Interviewer: The target is a transposase family protein from Rosistilla: MEFDPNYGETTVKLPAAGSLLSVLAAIPDERGRKGRRHSLAAMQAAIICGLLTGAKGCTAIAQWLHDRHPEFWRSISFTRRPPISNCFRVALLGLPPETRENAVRAWVTQ

The starting minibinder is: MSEEERELRRLEREFDRLLRRALRKGQRMVRAGGGTEAMFEAAKYFVQKLLALNPIARRIRELRRILQ

The predicted pose of the binder on its target:
């Protein structure tokens, strides 16, 4: 029987989440001040995780995010329920425009 | 077709191929691990692959400007 992921999650200080958030934080935030919005890195982490679990498209990712247990949101440093609009745009804000366009094209044609 | 157009088409295919490979591997990592820790590791992997595509993306942008 596979290890219960929730069991291990409650005892870990989330080193994988911290490492992910550190990589994302190095990406420039083009949108504005962090204090008026959810952290860009935290939003990107949440959206990318949803994408990697198989959600296709912004609506499915938004639904997946909405369905997460609060422990997931705390593990990526959300203090409130995450916003669910424009998820592809938000996930890619720190990348050059051409990278964003090419990534969206590849995801749509998958 | 110009040399620049051939290079642009080649790089667009390369970018698409590498991005899809990274996405599929990230999804396999999530399925194989089955938990939140594995999901965060897969996301880190995917982000690092996206960042590694930036040089290709920049060259594509440059070529599009040359060819417009």
């Amino acid at each position: 029987m596979e290890f219960d992921p929730n069991y291990g999650e409650t005892t870990v200080k989330l080193p994988a989440a911290g490492s992910l958030l550190s990589v994302l934080a190095a990406i420039p935030d083009e949108r504005g001040r962090k204090g008026r919005r959810h952290s860009l890195a935290a939003m990107q982490a949440a959206i990318i995780c949803g994408l990697l679990t198989g959600a296709k498209g912004c609506t499915a990712i938004a639904q997946w995010l909405h369905d997460r247990h609060p422990e997931f949101w705390r593990s990526i440093s959300f203090t409130r329920r995450p916003p669910i609009s424009n998820c592809f745009r938000v996930a890619l804000l720190g990348l050059p425009p051409e990278t964003r366009e090419n990534a969206v094209r590849a995801w749509v044609t998958q | 077709m110009s040399e620049e157009e051939r290079e642009l088409r080649r790089l667009e295919r390369e970018f698409d191929r590498l991005l899809r490979r990274a996405l599929r591997k990230g999804q396999r990592m999530v399925r194989a691990g089955g938990g939140t820790e594995a999901m965060f590791e897969a996301a880190k992997y995917f982000v690092q692959k996206l960042l590694a595509l930036n040089p290709i993306a920049r060259r594509i942008r440059e070529l599009r400007r040359i060819l417009q």

Designer: Every structure and outcome here is computed, with no measurement behind it.

Interviewer: The binder's Gln27 hydrogen-bonds to the backbone of target Leu51 and rests against target Leu52. Is predicted binding stronger or weaker with p.Gln27Arg?

Designer: Weaker. Arginine keeps both contacts and adds a hydrogen bond to target Gln110, while binder Asp16 gains a salt bridge to target Arg105. These contacts don't explain the drop. The starting design remains our template.

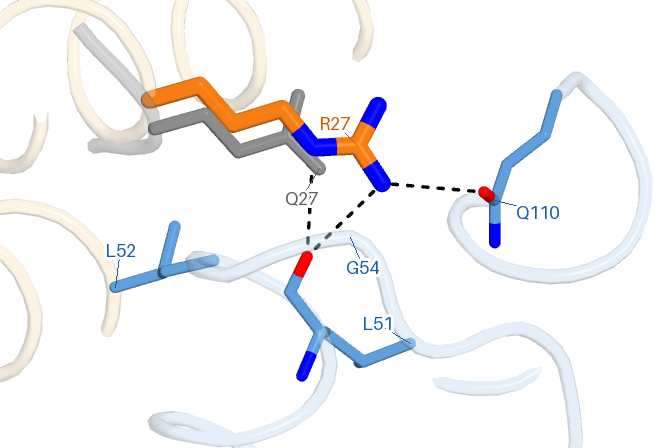
p.Gln27Arg, with the old side chain gray, the new one orange, and target Leu51, Leu52 and Gln110 blue. Dashes in these pictures mark polar contacts in a single prediction; only those that persist from model to model count as bonds in the text.

Interviewer: On the binder's second helix, Gln48 grazes target Val23. Does p.Gln48Phe improve predicted binding?

Designer: No, it makes it much worse. The ring does settle against Val23, so the contacts leave the loss unexplained.

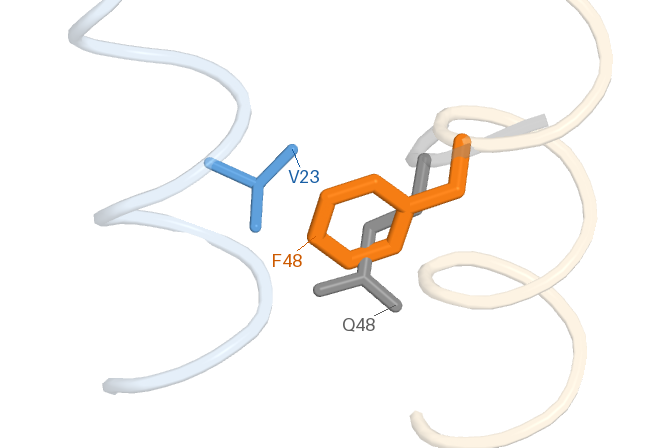
p.Gln48Phe beside target Val23.

Interviewer: Binder Ala42 just brushes target Leu52. Which way does computed affinity move with p.Ala42Thr?

Designer: Sharply downward, and no reliable binding arrangement emerges. Threonine's branched side chain may crowd this spot or strain the helix.

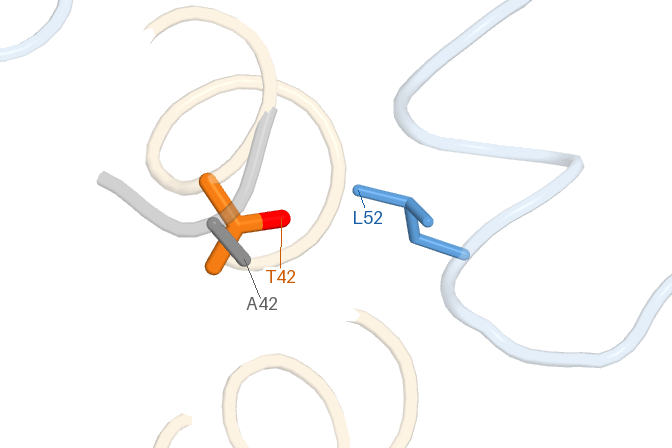
p.Ala42Thr overlaid on the template's pose, beside target Leu52.

Interviewer: At that same position near Leu52, is p.Ala42Tyr a predicted upgrade or downgrade?

Designer: A large downgrade, again without a dependable pose. Both replacements are bigger than alanine, which suggests room is limited.

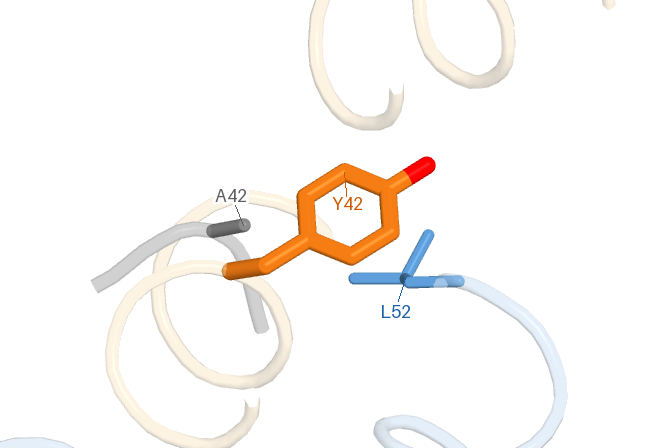
p.Ala42Tyr overlaid on the template's pose, beside target Leu52.

Interviewer: Binder Phe40 nestles among target Ala16, Ala17, Cys49, Phe72, Ser75 and Ile76, and binder Phe46 meets target Leu51 and Leu52. Keep or toss p.Phe40Glu/p.Phe46Ile?

Designer: Toss; predicted binding worsens greatly, and the binder's placement becomes uncertain. Burying a charge in that mostly nonpolar pocket is probably costly, though either substitution could contribute.

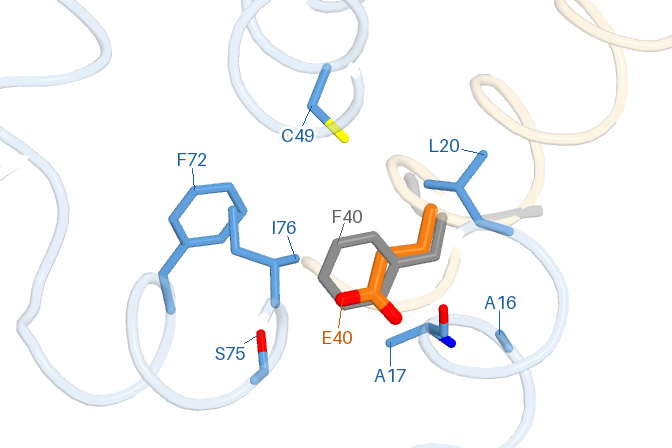
p.Phe40Glu overlaid on the template's pose, among target Ala16, Cys49, Phe72 and Ile76.

Interviewer: On the binder's first helix, Phe15 touches target Thr99 and Asn102, and Gln27 meets target Leu51 and Leu52. Is p.Phe15Asn/p.Gln27Arg predicted to bind more strongly or more weakly?

Designer: More strongly, and this mutant becomes the template. Asn15 hydrogen-bonds to target Asn102, and Arg27 to the target's Gln110 and Leu51 backbone. Binder Asp16 gains its salt bridge to target Arg105, while binder Arg61 loses one to target Glu98. Since p.Gln27Arg alone hurts, Asn15 seems to make the difference, by itself or through the pairing.

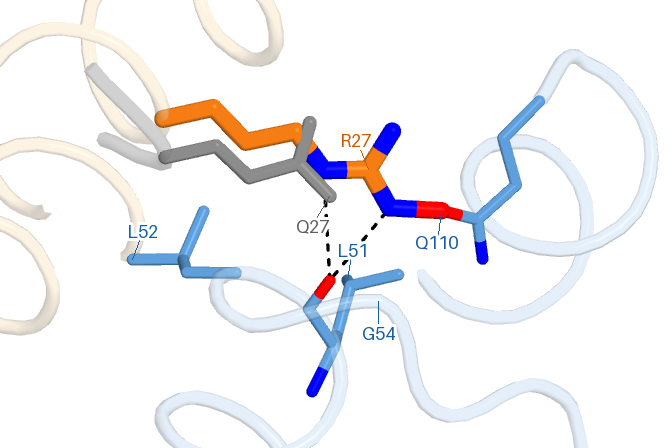
p.Gln27Arg with target Leu51, Leu52 and Gln110.

Interviewer: Binder Arg27 now holds those two hydrogen bonds, and binder Asn54 touches target Glu98 and hydrogen-bonds to target Thr99. Does p.Arg27Leu/p.Asn54Tyr improve modelled binding?

Designer: No, it makes it far worse. Leu27 still touches target Leu52, and Tyr54 target Glu98, but both positions lose their hydrogen bonds. That is a plausible cause, though neither substitution is isolated.

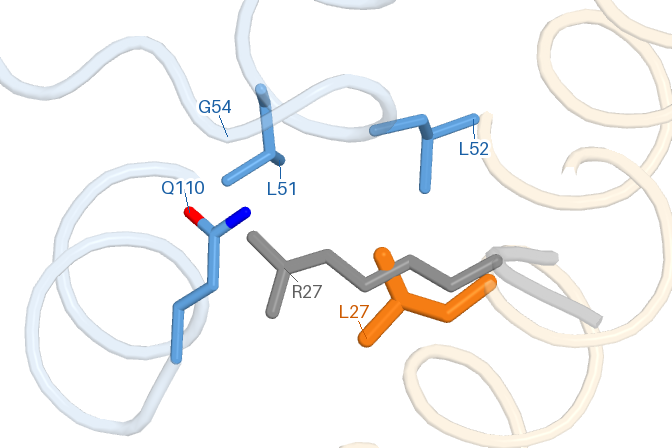
p.Arg27Leu with target Leu51, Leu52 and Gln110.

Interviewer: Val47, on the binder's second helix, lies against target Val23, Leu24 and Ile48. Where does predicted affinity go with p.Val47Phe?

Designer: Upward, so Phe47 joins the template. It keeps those partners and also reaches target Ile27 and Thr99, while binder Asn54 gains a hydrogen bond to the Thr99 backbone. The ring probably fills this hydrophobic patch more completely.

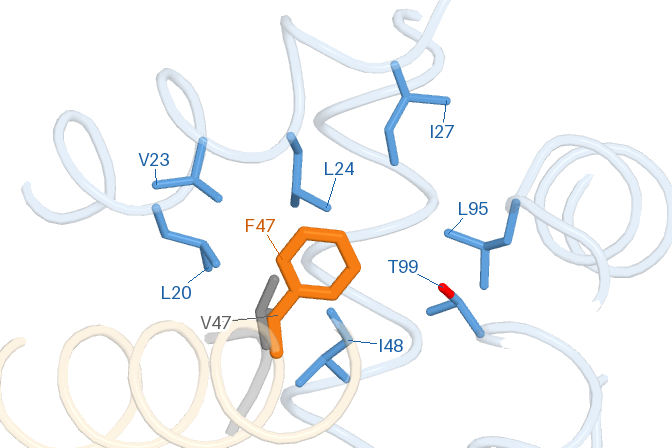
p.Val47Phe among target Val23, Leu24, Ile27, Ile48 and Thr99.

Interviewer: Binder Asn15 hydrogen-bonds to target Asn102. Is p.Asn15Arg an upgrade or a downgrade?

Designer: A predicted downgrade. That bond disappears, and the arginine lies against target Arg105, where the two positive charges likely repel.

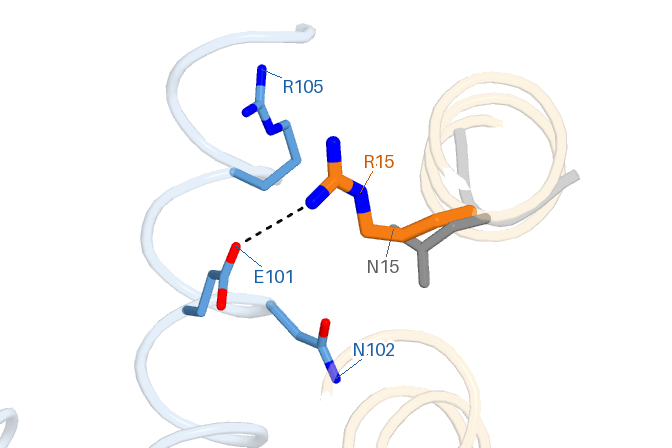
p.Asn15Arg with target Glu101, Asn102 and Arg105.

Interviewer: Binder Met39 tucks against target Cys49, Thr53, Trp64 and Phe72. Keep or toss p.Met39Arg?

Designer: Toss; computed binding falls steeply, with no trustworthy pose. This largely hydrophobic pocket probably cannot compensate for stripping water from a charged group.

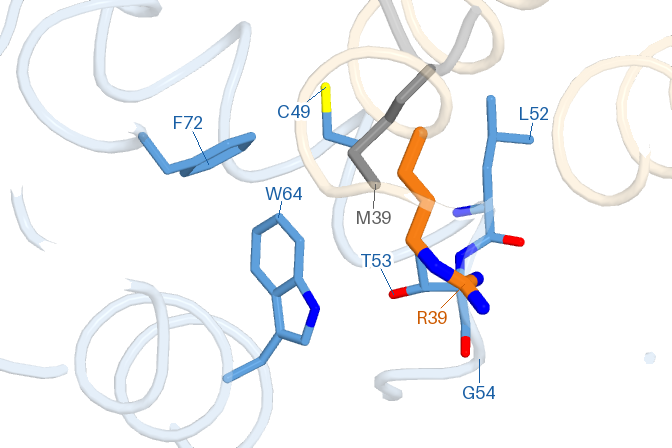
p.Met39Arg overlaid on the template's pose, among target Cys49, Thr53, Trp64 and Phe72.

Interviewer: Binder Phe47 spans target Val23, Leu24, Ile27, Ile48 and Thr99. Is expected binding stronger or weaker with p.Phe47Ile?

Designer: Weaker. Isoleucine loses Val23 and Thr99, and binder Asn54 loses its bond to the Thr99 backbone. Like valine, it seems too short to cover the patch.

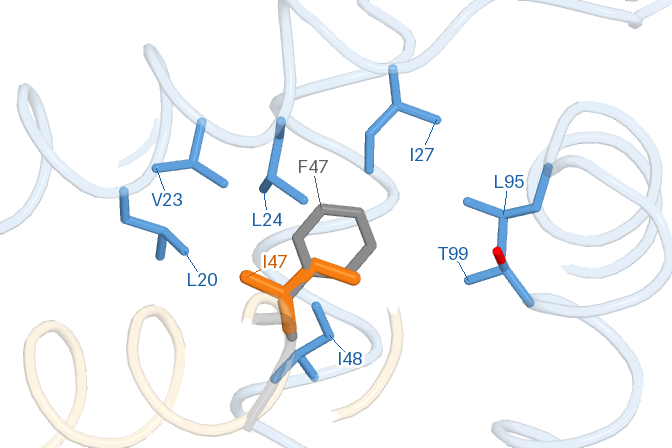
p.Phe47Ile among target Val23, Leu24, Ile27, Ile48 and Thr99.

Interviewer: Against that same patch, does p.Phe47Tyr improve predicted binding?

Designer: No, it's roughly neutral. Tyrosine keeps every partner except target Ile27, suggesting that either ring fits. The template retains Phe47.

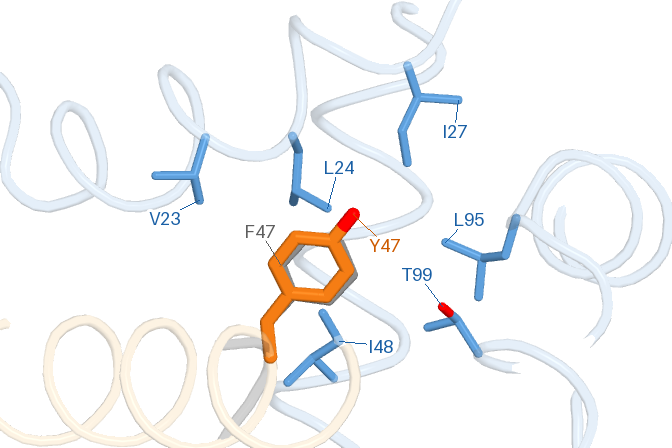
p.Phe47Tyr among target Val23, Leu24, Ile27, Ile48 and Thr99.

Interviewer: In this template, binder Arg27 hydrogen-bonds to the target's Gln110 and its Leu51 and Leu52 backbone. Which way does modelled affinity move with p.Arg27Lys?

Designer: Far downward. Lysine touches Leu52 but makes none of those bonds. Positive charge alone appears insufficient, perhaps because arginine's broad guanidinium group can bridge acceptors that lysine's amine cannot.

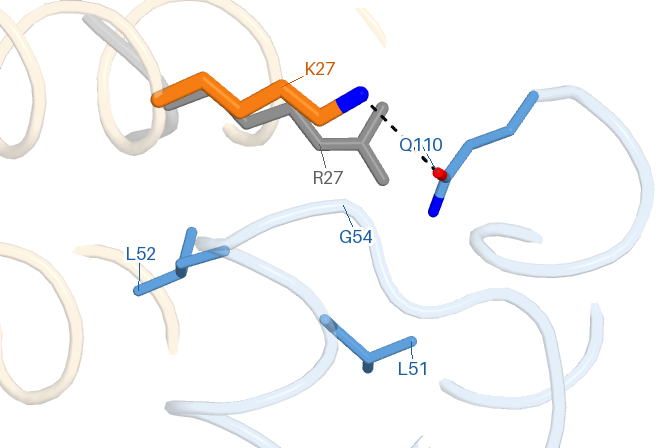
p.Arg27Lys with target Leu51, Leu52 and Gln110.

Interviewer: p.Arg27Met/p.Leu51Glu replaces that same arginine and the binder's own Leu51, which skims target Thr99. Upgrade or downgrade?

Designer: A large predicted downgrade, with no convincing pose. Methionine cannot donate arginine's hydrogen bonds, and glutamate brings charge near a hydrophobic patch. Either or both could be responsible.

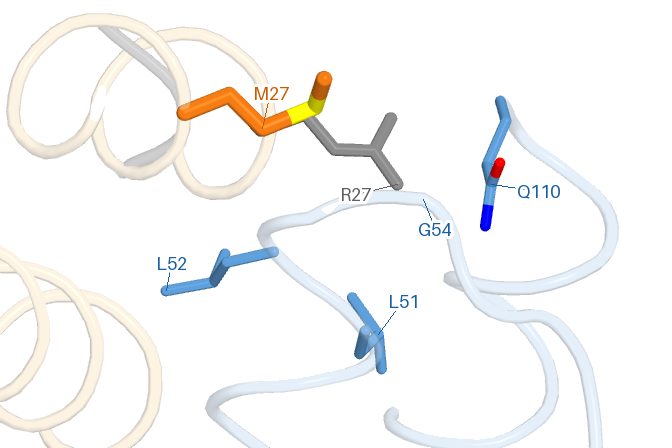
p.Arg27Met overlaid on the template's pose, with target Leu51, Leu52 and Gln110.

Interviewer: Binder Glu41, on the second helix, has no consistent contact with the target. Keep or toss p.Glu41Tyr?

Designer: Toss; predicted binding is much worse, and the mutant cannot be placed reliably. The contacts offer no explanation.

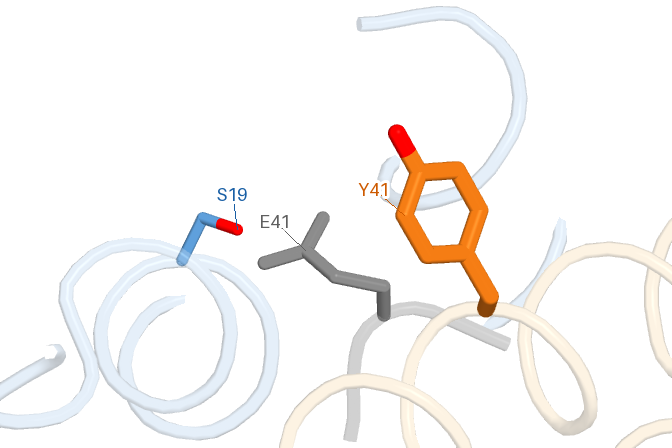
p.Glu41Tyr overlaid on the template's pose, with target Ser19.

Interviewer: Binder Asn54 touches target Glu98 and hydrogen-bonds to both the backbone and side chain of target Thr99. Is computed binding stronger or weaker with p.Asn54Asp?

Designer: Much weaker, with no settled pose. Aspartate has a similar shape, but it lacks the amide's hydrogen-bond donor and may be repelled by Glu98.

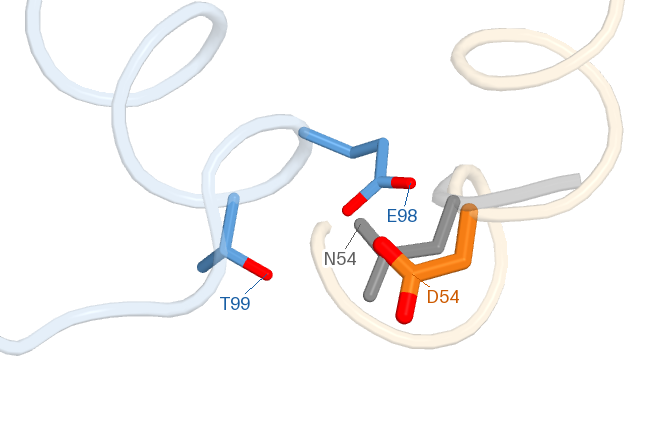
p.Asn54Asp overlaid on the template's pose, with target Glu98 and Thr99.

Interviewer: Binder Thr36 leans on target Phe72, and binder Phe47 covers the patch around target Leu24. Does p.Thr36Ala/p.Phe47Tyr improve predicted binding?

Designer: No, it's about level, and the template stands. Ala36 still touches Phe72, and Tyr47 again loses only target Ile27. Since p.Phe47Tyr alone is also neutral, the threonine's hydroxyl seems dispensable.

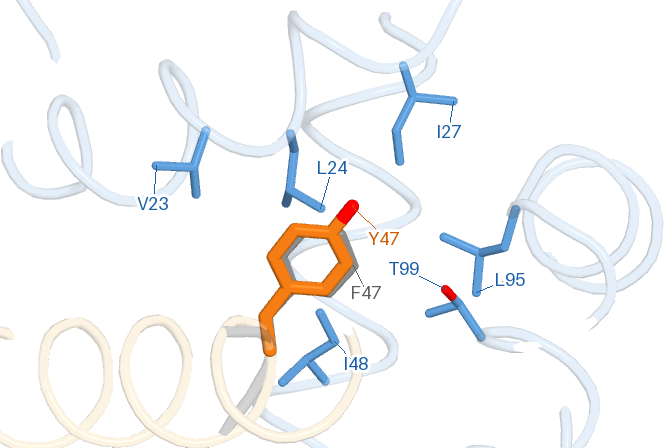
p.Phe47Tyr with target Val23, Leu24, Ile27, Ile48 and Thr99.

Interviewer: Binder Phe40 occupies the pocket that includes target Cys49, Phe72 and Ile76. Where does expected affinity go with p.Phe40Gly?

Designer: Downward. Glycine makes no lasting contact, and the binder's Met39, Ala43 and Phe47 lose target Trp64, Leu20 and Ile27, respectively. The ring probably helps seat its neighbours, and glycine may also loosen the helix.

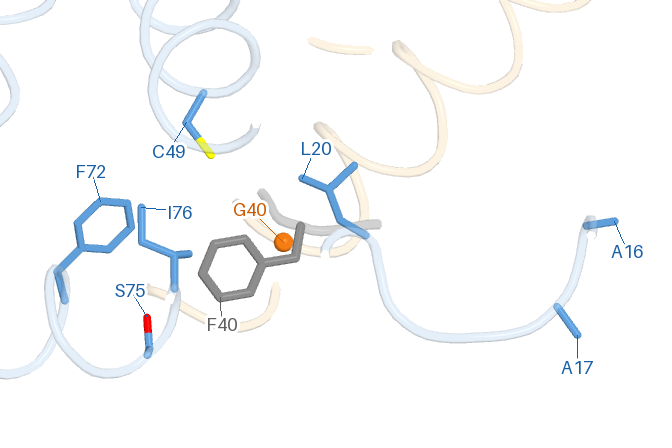
p.Phe40Gly among target Ala16, Cys49, Phe72 and Ile76.

Interviewer: Which design comes out best overall?

Designer: The template carrying p.Phe15Asn/p.Gln27Arg/p.Val47Phe, predicted to bind far better than the start. Its sequence is: MSEEERELRRLERENDRLLRRALRKGRRMVRAGGGTEAMFEAAKYFFQKLLALNPIARRIRELRRILQ

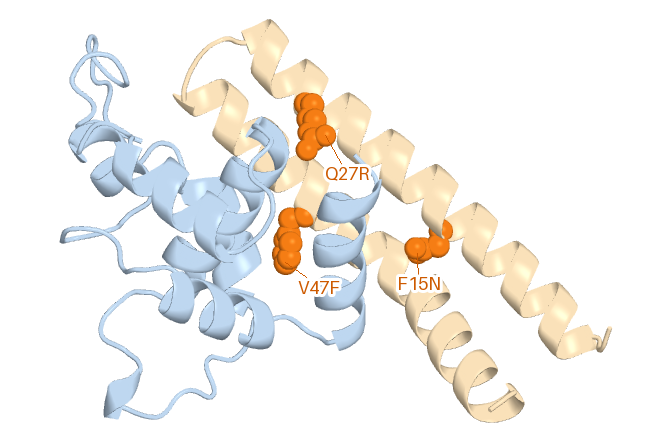
The final complex, with the target pale blue, the binder pale orange and the side chains that differ from the start as orange spheres.

Interviewer: What does this target want from a binder?

Designer: The predictions favor a hydrophobic face on the binder's second helix. Met39 and Phe40 fill the pocket around target Cys49 and Phe72, and Phe46 covers target Leu51 and Leu52. At binder position 47, phenylalanine or tyrosine suits the patch around target Val23, Leu24 and Ile48 better than valine or isoleucine.

Around that face, they favor specific hydrogen bonds: binder Asn15 to target Asn102, binder Asn54 to target Thr99 and, with Asn15 present, binder Arg27 to the target's Gln110 and its Leu51 and Leu52 backbone. Binder position 42 fares best small, and position 36 appears to tolerate alanine.

They argue against putting charge into the hydrophobic pockets, removing the ring at binder position 40, placing like charges beside target Arg105 or Glu98, and treating lysine as a stand-in for Arg27. Aromatic rings also fare poorly at binder positions 41, 42 and 48, where the original side chains make little or no contact with the target.